# Reading a minibinder interface on a Micromonospora PsbP domain protein

The starting design was a 69-residue minibinder modelled against a PsbP C-terminal domain-containing protein from Micromonospora. All structures here were computed, and so was every verdict on whether binding rose, fell or held steady; nothing was measured.

Target sequence: MAPTVEMEEHTARGIQVMVPKGWKKATGGSYTDYIDPEDSGRKVRIITEKWSSSSARWAETAENGLKTRSTSCVKPYNQVSSSTETELASKPAAEFEYTCGEGDVMRHGIWRGVAQDGKAYSFYLTATDAKFAESKPIFEEMVRTFQLTGNG

Starting binder: NIFAGWTQQQIQEYLVWARIFGGPNDDYDYDNPEDRRAFEAYDREIKRLEREAKELYPDYDFSSPDEDQ

Here is the predicted structure of the unmutated complex.
Amino acid sequence: MAPTVEMEEHTARGIQVMVPKGWKKATGGSYTDYIDPEDSGRKVRIITEKWSSSSARWAETAENGLKTRSTSCVKPYNQVSSSTETELASKPAAEFEYTCGEGDVMRHGIWRGVAQDGKAYSFYLTATDAKFAESKPIFEEMVRTFQLTGNG
Amino acid sequence: NIFAGWTQQQIQEYLVWARIFGGPNDDYDYDNPEDRRAFEAYDREIKRLEREAKELYPDYDFSSPDEDQ
């Protein structure tokens, strides 16, 4: 299914990937965010880190950090799917899907990441639970267009 | 040092988590002064943690990959 928003190119920190056009860009320590200006509860985050272990371990570490310390992921945390082997940029990758909180404030997210040559790369989309299904095509387009630029 | 007794790998994994998920909430607005201060405090804390890690393992670069490389 095609995304419901126009997409544009993002290139930074060893990643090239299509992201929602017109979303607000913000840069943190190891990530770039694109945040829906119409709904701040909907965003994508793109991450590069130094990492010497597997894609599976990268996903495990990310999930543990999300569950225990993310200020955006209020309890309860629910695993929608366990970390699964998949692909990103035609390389072995791992993905997990989750919800945080409950009721009207429940957040729903999906995360995919790949470890390659001493680095790990990932992105995730998060939205309110009510908006997740309509937002998932954005994540799928990011998966389809994701490339490692070799600068990493 | 908060990392006393930790291995280099344990510290690196902790810093990865701190950088990715230790920041302010998802709906921050950098034009809002309170949100800006929270983000800047987060950035200072990350740099502080990296300095403490460097004290224990001075030959390792714990910083995130350079966004301009």
């Amino acid at each position: 299914m095609a995304p419901t928003v126009e997409m544009e190119e993002h290139t930074a920190r060893g990643i090239q990937v299509m992201v929602p056009k017109g979303w607000k860009k913000a840069t943190g320590g190891s990530y770039t965010d694109y945040i829906d200006p119409e709904d701040s509860g909907r965003k994508v985050r793109i991450i590069t880190e130094k990492w010497s272990s597997s894609s599976a371990r990268w996903a495990e570490t990310a999930e543990n950090g999300l569950k225990t310390r993310s200020t955006s992921c209020v309890k309860p945390y629910n695993q929608v799917s366990s970390s699964t082997e998949t692909e990103l940029a035609s390389k072995p990758a791992a993905e997990f899907e989750y919800t945080c909180g409950e009721g009207d404030v429940m957040r729903h997210g999906i995360w995919r990441g790949v470890a390659q040559d001493g680095k790990a790369y990932s992105f995730y989309l998060t939205a309110t639970d009510a908006k997740f299904a309509e937002s998932k095509p954005i994540f799928e387009e990011m998966v389809r267009t994701f490339q490692l630029t070799g600068n990493g | 040092n908060i990392f006393a007794g930790w291995t280099q790998q344990q510290i690196q994994e902790y810093l990865v988590w701190a950088r990715i998920f230790g920041g302010p909430n998802d709906d921050y607005d950098y034009d809002n002064p309170e949100d800006r201060r929270a983000f800047e405090a987060y950035d200072r804390e990350i740099k502080r943690l990296e300095r403490e890690a460097k004290e224990l393992y001075p030959d390792y670069d714990f910083s995130s990959p350079d966004e301009d490389q």

The binder's first helix lay across target strands and a target helix. Its Val16, Trp17, Ile20 and Phe21 covered a largely nonpolar patch that included target Ile47, Trp51, Trp58, Ala62 and Leu66, while its Arg19 formed a salt bridge with target Glu49. In the following loop, binder Asp26 paired with target Lys43 and Arg107. The second helix touched target Gly28 through Phe39, and the tail laid Pro65 against target Thr48, Glu49, Lys50 and Lys119.

A script chose the substitutions, all on the binder. Each mutant was built from and compared with the reference, meaning the best design up to that point.

## 1. Arg19Tyr

Arg19Tyr on the binder: predicted binding down versus the reference. In the first helix, the arginine had rested against target Ser30 and paired with Glu49. Tyrosine cannot supply that positive charge, a plausible cause, but the mutant gave no reliable bound structure to inspect.

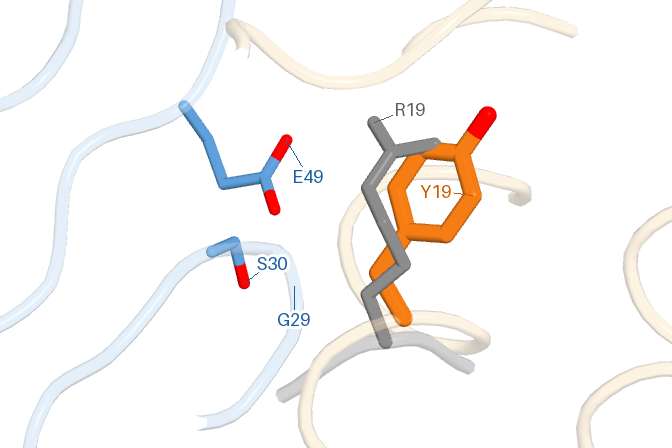
Arg19Tyr near target Gly29, Ser30 and Glu49, with the old side chain gray, the new one orange and target residues blue. In every panel, a dashed line is a polar contact in that particular model; the discussion ignores those that don't recur across predictions.

## 2. Asp66Tyr

The Asp66Tyr variant looked, in the prediction, like a far better binder than the reference. The tail aspartate had made no consistent contact, whereas tyrosine reached target Arg13, Gly14, Thr48, Lys119 and Gly152. A broad ring can lie against glycine backbone and the hydrocarbon stems of arginine and lysine, so it probably gave the tail an anchor. This mutant became the reference.

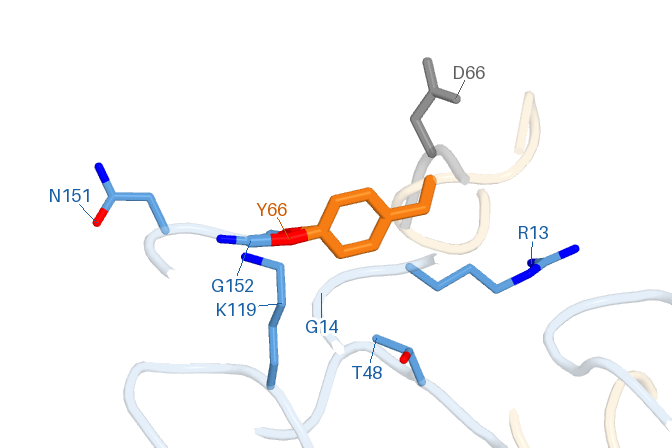
Asp66Tyr with target Arg13, Gly14, Thr48, Lys119, Asn151 and Gly152.

## 3. Asp26Glu

As a variant of the reference, Asp26Glu was predicted to bind about equally well. In the reference model, this loop aspartate formed salt bridges with target Lys43 and Arg45. Glutamate paired with target Arg107 instead and kept a hydrogen bond to Ser72. With several basic partners nearby, either acid apparently sufficed. The aspartate stayed.

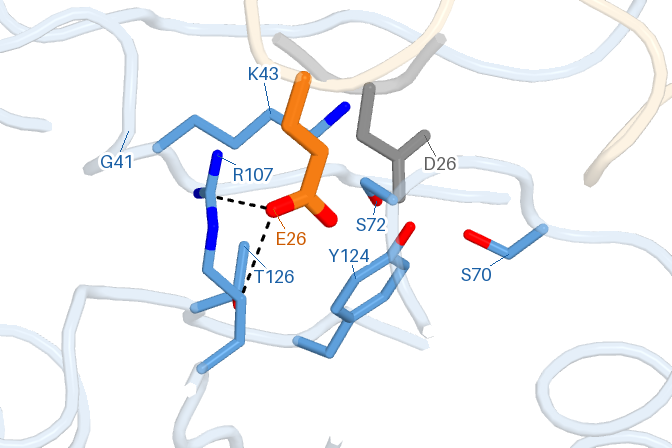
Asp26Glu among target Lys43, Ser72, Arg107 and their neighbours.

## 4. Asn25Ser and Pro65Leu

Asn25Ser with Pro65Leu lowered predicted binding relative to the reference. Loop position 25 only grazed the target either way. In the tail, leucine kept most of proline's partners and made a backbone hydrogen bond to target Arg13, but lost target Thr48. Proline's rigidity may have helped position the tail, though the two effects were not separated.

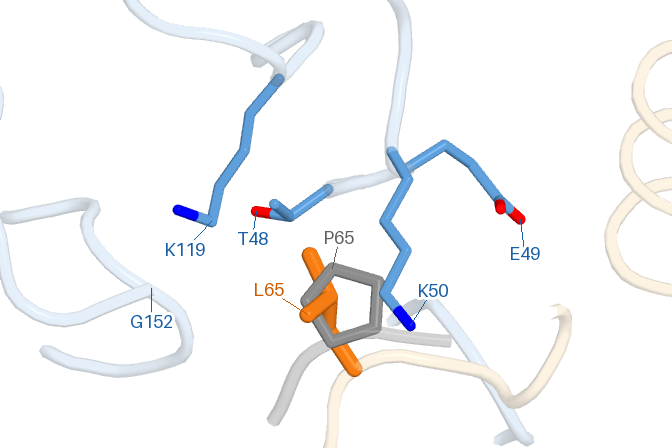
Pro65Leu beside target Thr48, Glu49, Lys50 and Lys119.

## 5. Arg19Phe and Phe21Leu

The Arg19Phe, Phe21Leu variant was modelled as a far worse binder than the reference. It removed both the charge that paired with target Glu49 and the ring that lay against target Ala62, Gly65, Leu66, Arg69 and Tyr124. Either loss could have mattered, and no trustworthy complex emerged to distinguish them.

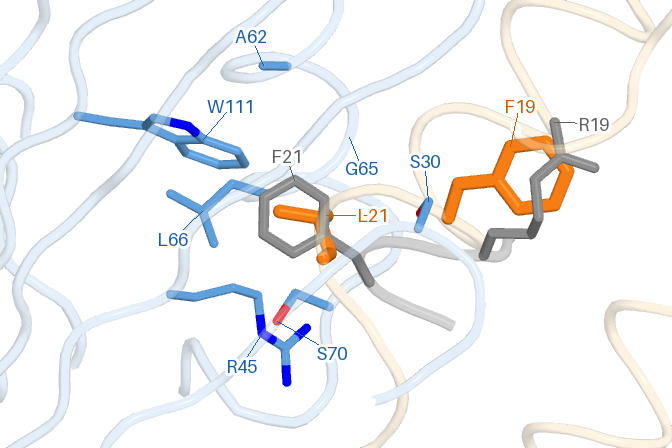
Arg19Phe and Phe21Leu with target Ser30, Arg45, Ala62, Gly65, Leu66, Ser70 and Trp111.

## 6. Trp17Phe and Ala18Tyr

Trp17Phe with Ala18Tyr gave a stronger predicted binder than the reference. Phenylalanine kept tryptophan's contacts with target Trp51, Trp58, Thr61 and Ala62, giving up only Arg69, which its helix neighbour at 18 merely brushed before and after. Binder Arg19 also gained a backbone-to-backbone hydrogen bond with target Ser30. The helix may have seated better, but neither substitution could be credited alone. Both were carried forward.

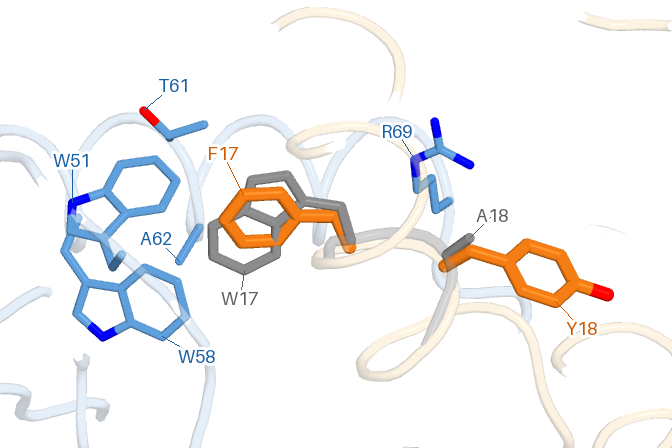
Trp17Phe and Ala18Tyr facing target Trp51, Trp58, Thr61, Ala62 and Arg69.

## 7. Ile20Met and Asn25Asp

Ile20Met plus Asn25Asp: computed binding down against the new reference. Methionine still touched target Ile47 and Trp58 but lost Glu49. In the loop, hydrogen bonds to target Arg45 and Ser70 gave way to one with Thr71, and binder Glu13 lost its hold on target Trp51 and Arg57. A flexible methionine may have fitted less snugly than branched isoleucine, although the loop change could equally have been responsible.

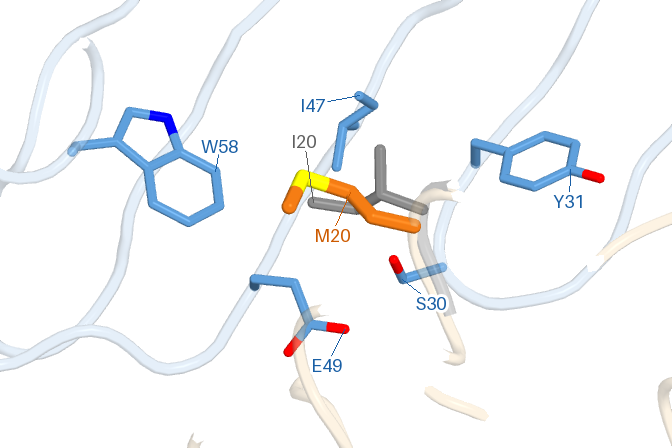
Ile20Met with target Ser30, Tyr31, Ile47, Glu49 and Trp58.

## 8. Phe17Gln and Phe39Leu

The Phe17Gln, Phe39Leu variant looked neither better nor worse than the reference in predicted binding. Glutamine left the two target tryptophans but hydrogen-bonded to the backbone of target Thr61 and touched Gly65. On the second helix, leucine lost the ring's contacts with target Thr27, Gly28 and Tyr31. New contacts, including binder Val16 against target Trp51, may have compensated. Neither substitution was kept.

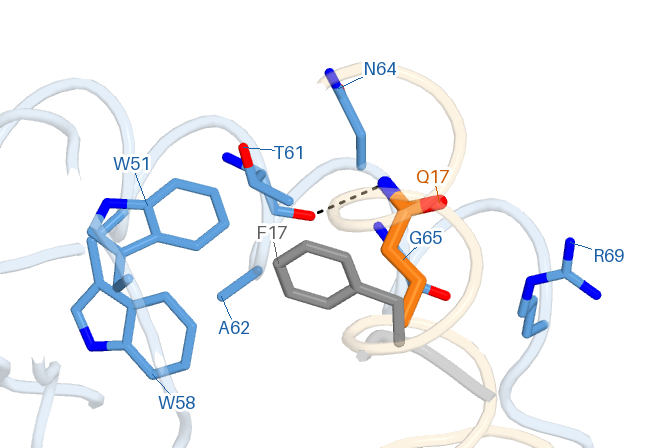
Phe17Gln near target Trp51, Trp58, Thr61, Gly65 and Arg69.

## 9. Tyr14Ser and Pro65Tyr

Tyr14Ser with Pro65Tyr was a weaker binder than the reference, by prediction. In the first helix, serine replaced a ring contact with target Arg69 by a hydrogen bond. Tyrosine at 65 retained only target Lys119 from proline's partners, and binder Tyr66 lost target Thr48. Both the lost ring and the displaced tail were plausible causes.

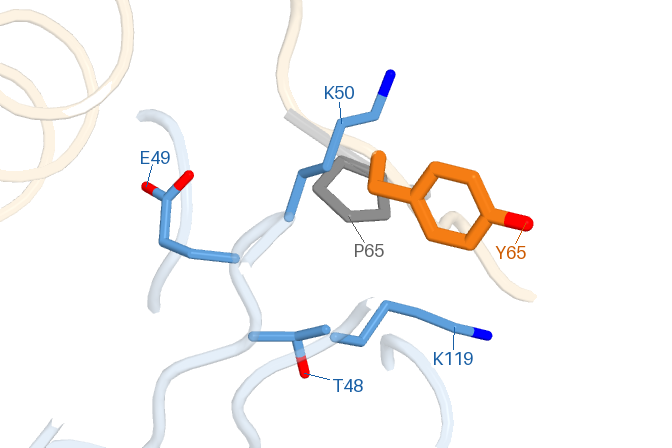
Pro65Tyr alongside target Thr48, Glu49, Lys50 and Lys119.

## 10. Tyr14Glu

Tyr14Glu sent predicted binding down from the reference. Glutamate formed a salt bridge with target Arg69 where tyrosine had lain against it. Elsewhere, binder Asp27 lost its pairing with target Arg107, and binder Gln69 let go of target Arg13. An exposed ion pair competes with water, so it may have been worth less than the aromatic contact.

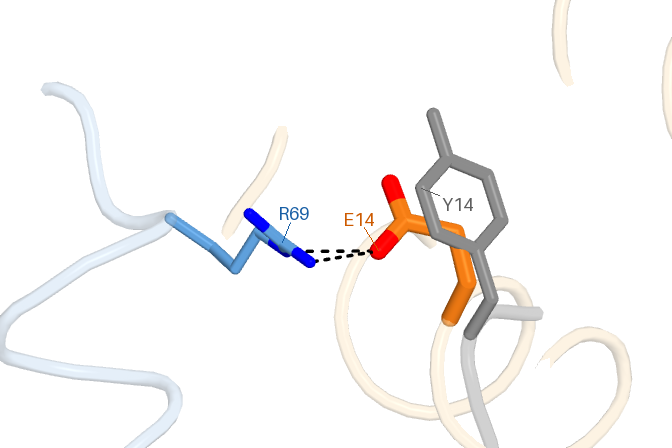
Tyr14Glu next to target Arg69.

## 11. Phe21Ser and Tyr28Met

The Phe21Ser, Tyr28Met variant appeared a far worse binder than the reference in the computation. Serine hydrogen-bonded to target Arg69 but lost phenylalanine's contacts with target Ala62, Leu66, Trp111 and Tyr124. Methionine in the loop lost target Ile35, and binder Phe17 slipped off target Trp51 and Trp58. Emptying the nonpolar pocket around position 21 was a likely contributor, though it was not isolated here.

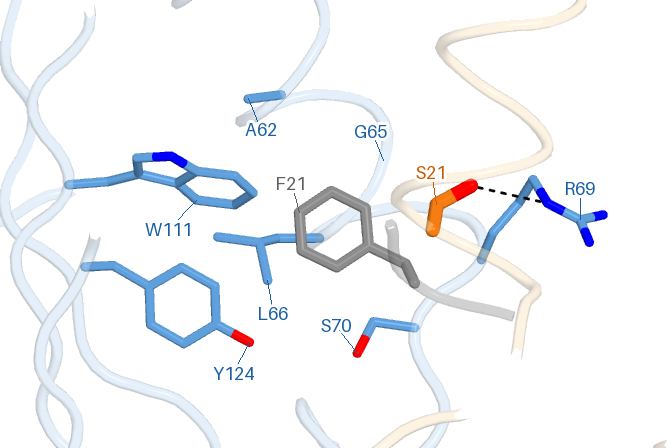
Phe21Ser amid target Ala62, Gly65, Leu66, Arg69, Ser70, Trp111 and Tyr124.

## 12. Tyr18Glu and Asp27Arg

Tyr18Glu with Asp27Arg was expected to bind more weakly than the reference. Glutamate gained a salt bridge with target Arg69, while loop position 27 traded its salt bridge with target Arg107 for a hydrogen bond to Thr71. Placing a positive charge near that basic patch may have outweighed the new pairing, but the substitutions were only tested together.

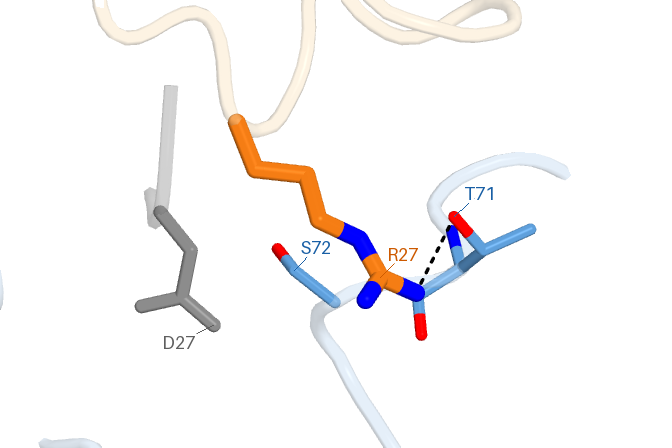
Asp27Arg near target Thr71 and Ser72, with the old binder laid onto the new pose.

## 13. Tyr66Asp

Tyr66Asp on the binder: modelled binding down versus the reference. The restored aspartate only skimmed target Arg13 and lost the ring's contacts with target Gly14, Thr48 and Lys119. This reversal supported the second mutant's lesson: despite the basic residues nearby, the site seemed to value a broad surface over a negative charge.

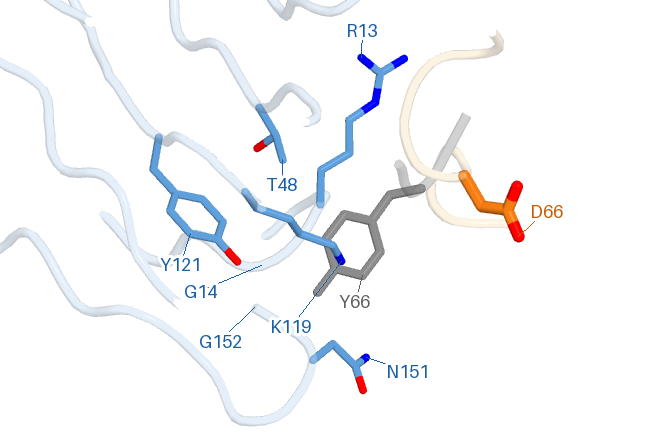
Tyr66Asp with target Arg13, Gly14, Thr48, Lys119 and surrounding residues.

## 14. Phe21Tyr

The Phe21Tyr variant looked like a worse binder than the reference in the prediction. Tyrosine hydrogen-bonded to the backbone of target Ala62 and stayed against Gly65 and Arg69, but lost Leu66, Ser70, Trp111 and Tyr124. The added hydroxyl probably kept the ring from settling into the pocket. Together with the leucine and serine mutants, this suggested a site sensitive to both shape and polarity.

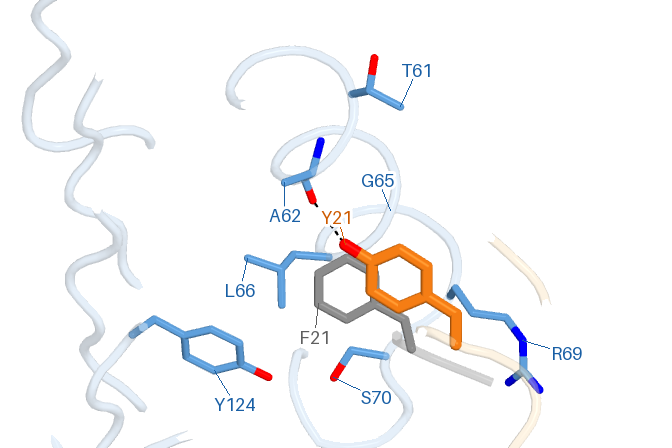
Phe21Tyr beside target Ala62, Gly65, Leu66, Arg69, Ser70 and Tyr124.

## 15. Val16Ile and Tyr42His

Val16Ile with Tyr42His was a stronger predicted binder than the reference. Isoleucine, one carbon larger, kept target Glu49 and Trp58 and also reached Trp51, which binder Phe17 relinquished. On the second helix, histidine lost tyrosine's contact with target Tyr31 and hardly met Gly29. Binder Pro24 and Asn25 gained backbone hydrogen bonds to target Arg45 and Lys43, respectively. Fuller packing at 16 was a plausible explanation, but not an isolated one. Both substitutions entered the reference.

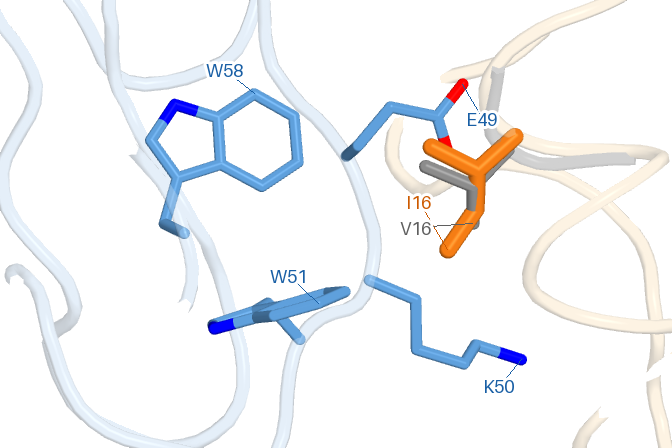
Val16Ile against target Glu49, Lys50, Trp51 and Trp58.

## 16. Arg19Ser and Ile46Leu

Arg19Ser plus Ile46Leu reduced predicted binding relative to that reference. Serine hydrogen-bonded to target Ser30 but lost Gly29 and the salt bridge with Glu49. Position 46, in the second helix, had scarcely touched target Gly29 and now made no lasting contact. The missing charge was the likelier cause, consistent with the other Arg19 replacements. Neither substitution was kept.

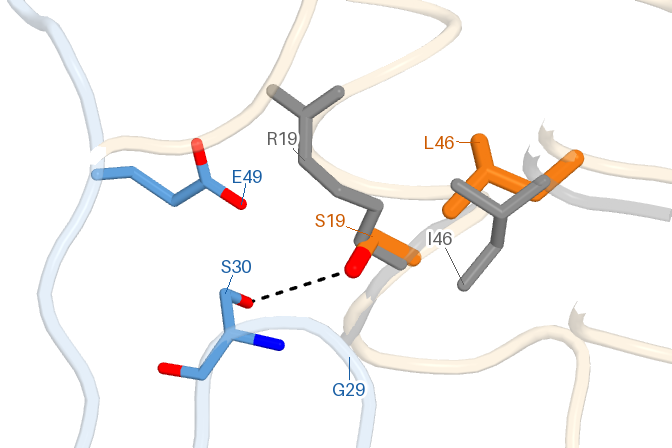
Arg19Ser and Ile46Leu with target Gly29, Ser30 and Glu49.

## The best design

The best design overall was mutant 15, carrying Val16Ile, Trp17Phe, Ala18Tyr, Tyr42His and Asp66Tyr. It was predicted to bind far better than the start, with a confidently modelled interface.

Final binder: NIFAGWTQQQIQEYLIFYRIFGGPNDDYDYDNPEDRRAFEAHDREIKRLEREAKELYPDYDFSSPYEDQ

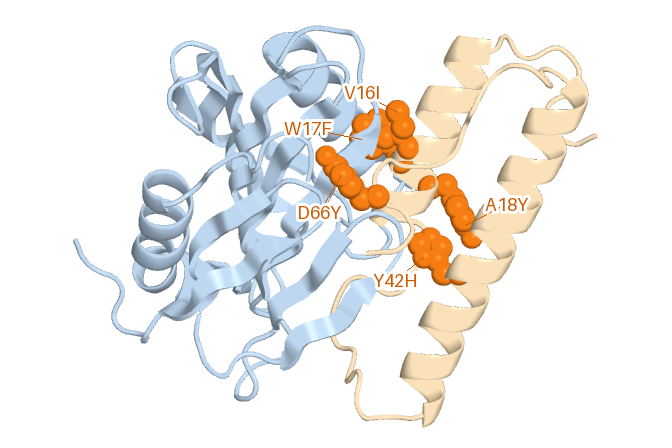
The final complex, with the target pale blue, the binder pale orange and side chains that differ from the start as orange spheres.

## What this target wants

The predictions favored a nonpolar face on the binder's first helix: Ile16 and Ile20 against target Trp58 and its neighbours, and above all Phe21 beside target Leu66 and Trp111. They also favored a ring at binder position 14 against target Arg69, and Arg19 opposite target Glu49. Position 17 seemed more tolerant.

In the binder's middle loop, the models accepted either acid at 26 and leaned toward keeping Asp27 near the target's basic patch. In the tail, they favored Pro65 followed by Tyr66, the only substitution that improved predicted binding on its own.

The predictions argued against removing the charge at binder position 19, shrinking or hydroxylating Phe21, replacing Pro65, or trading the rings at 14 and 66 for acids. A new hydrogen bond or salt bridge often failed to make up for lost packing. Evidence for positions 16, 17, 20, 27 and 65 came only from paired substitutions, so those preferences remained less certain.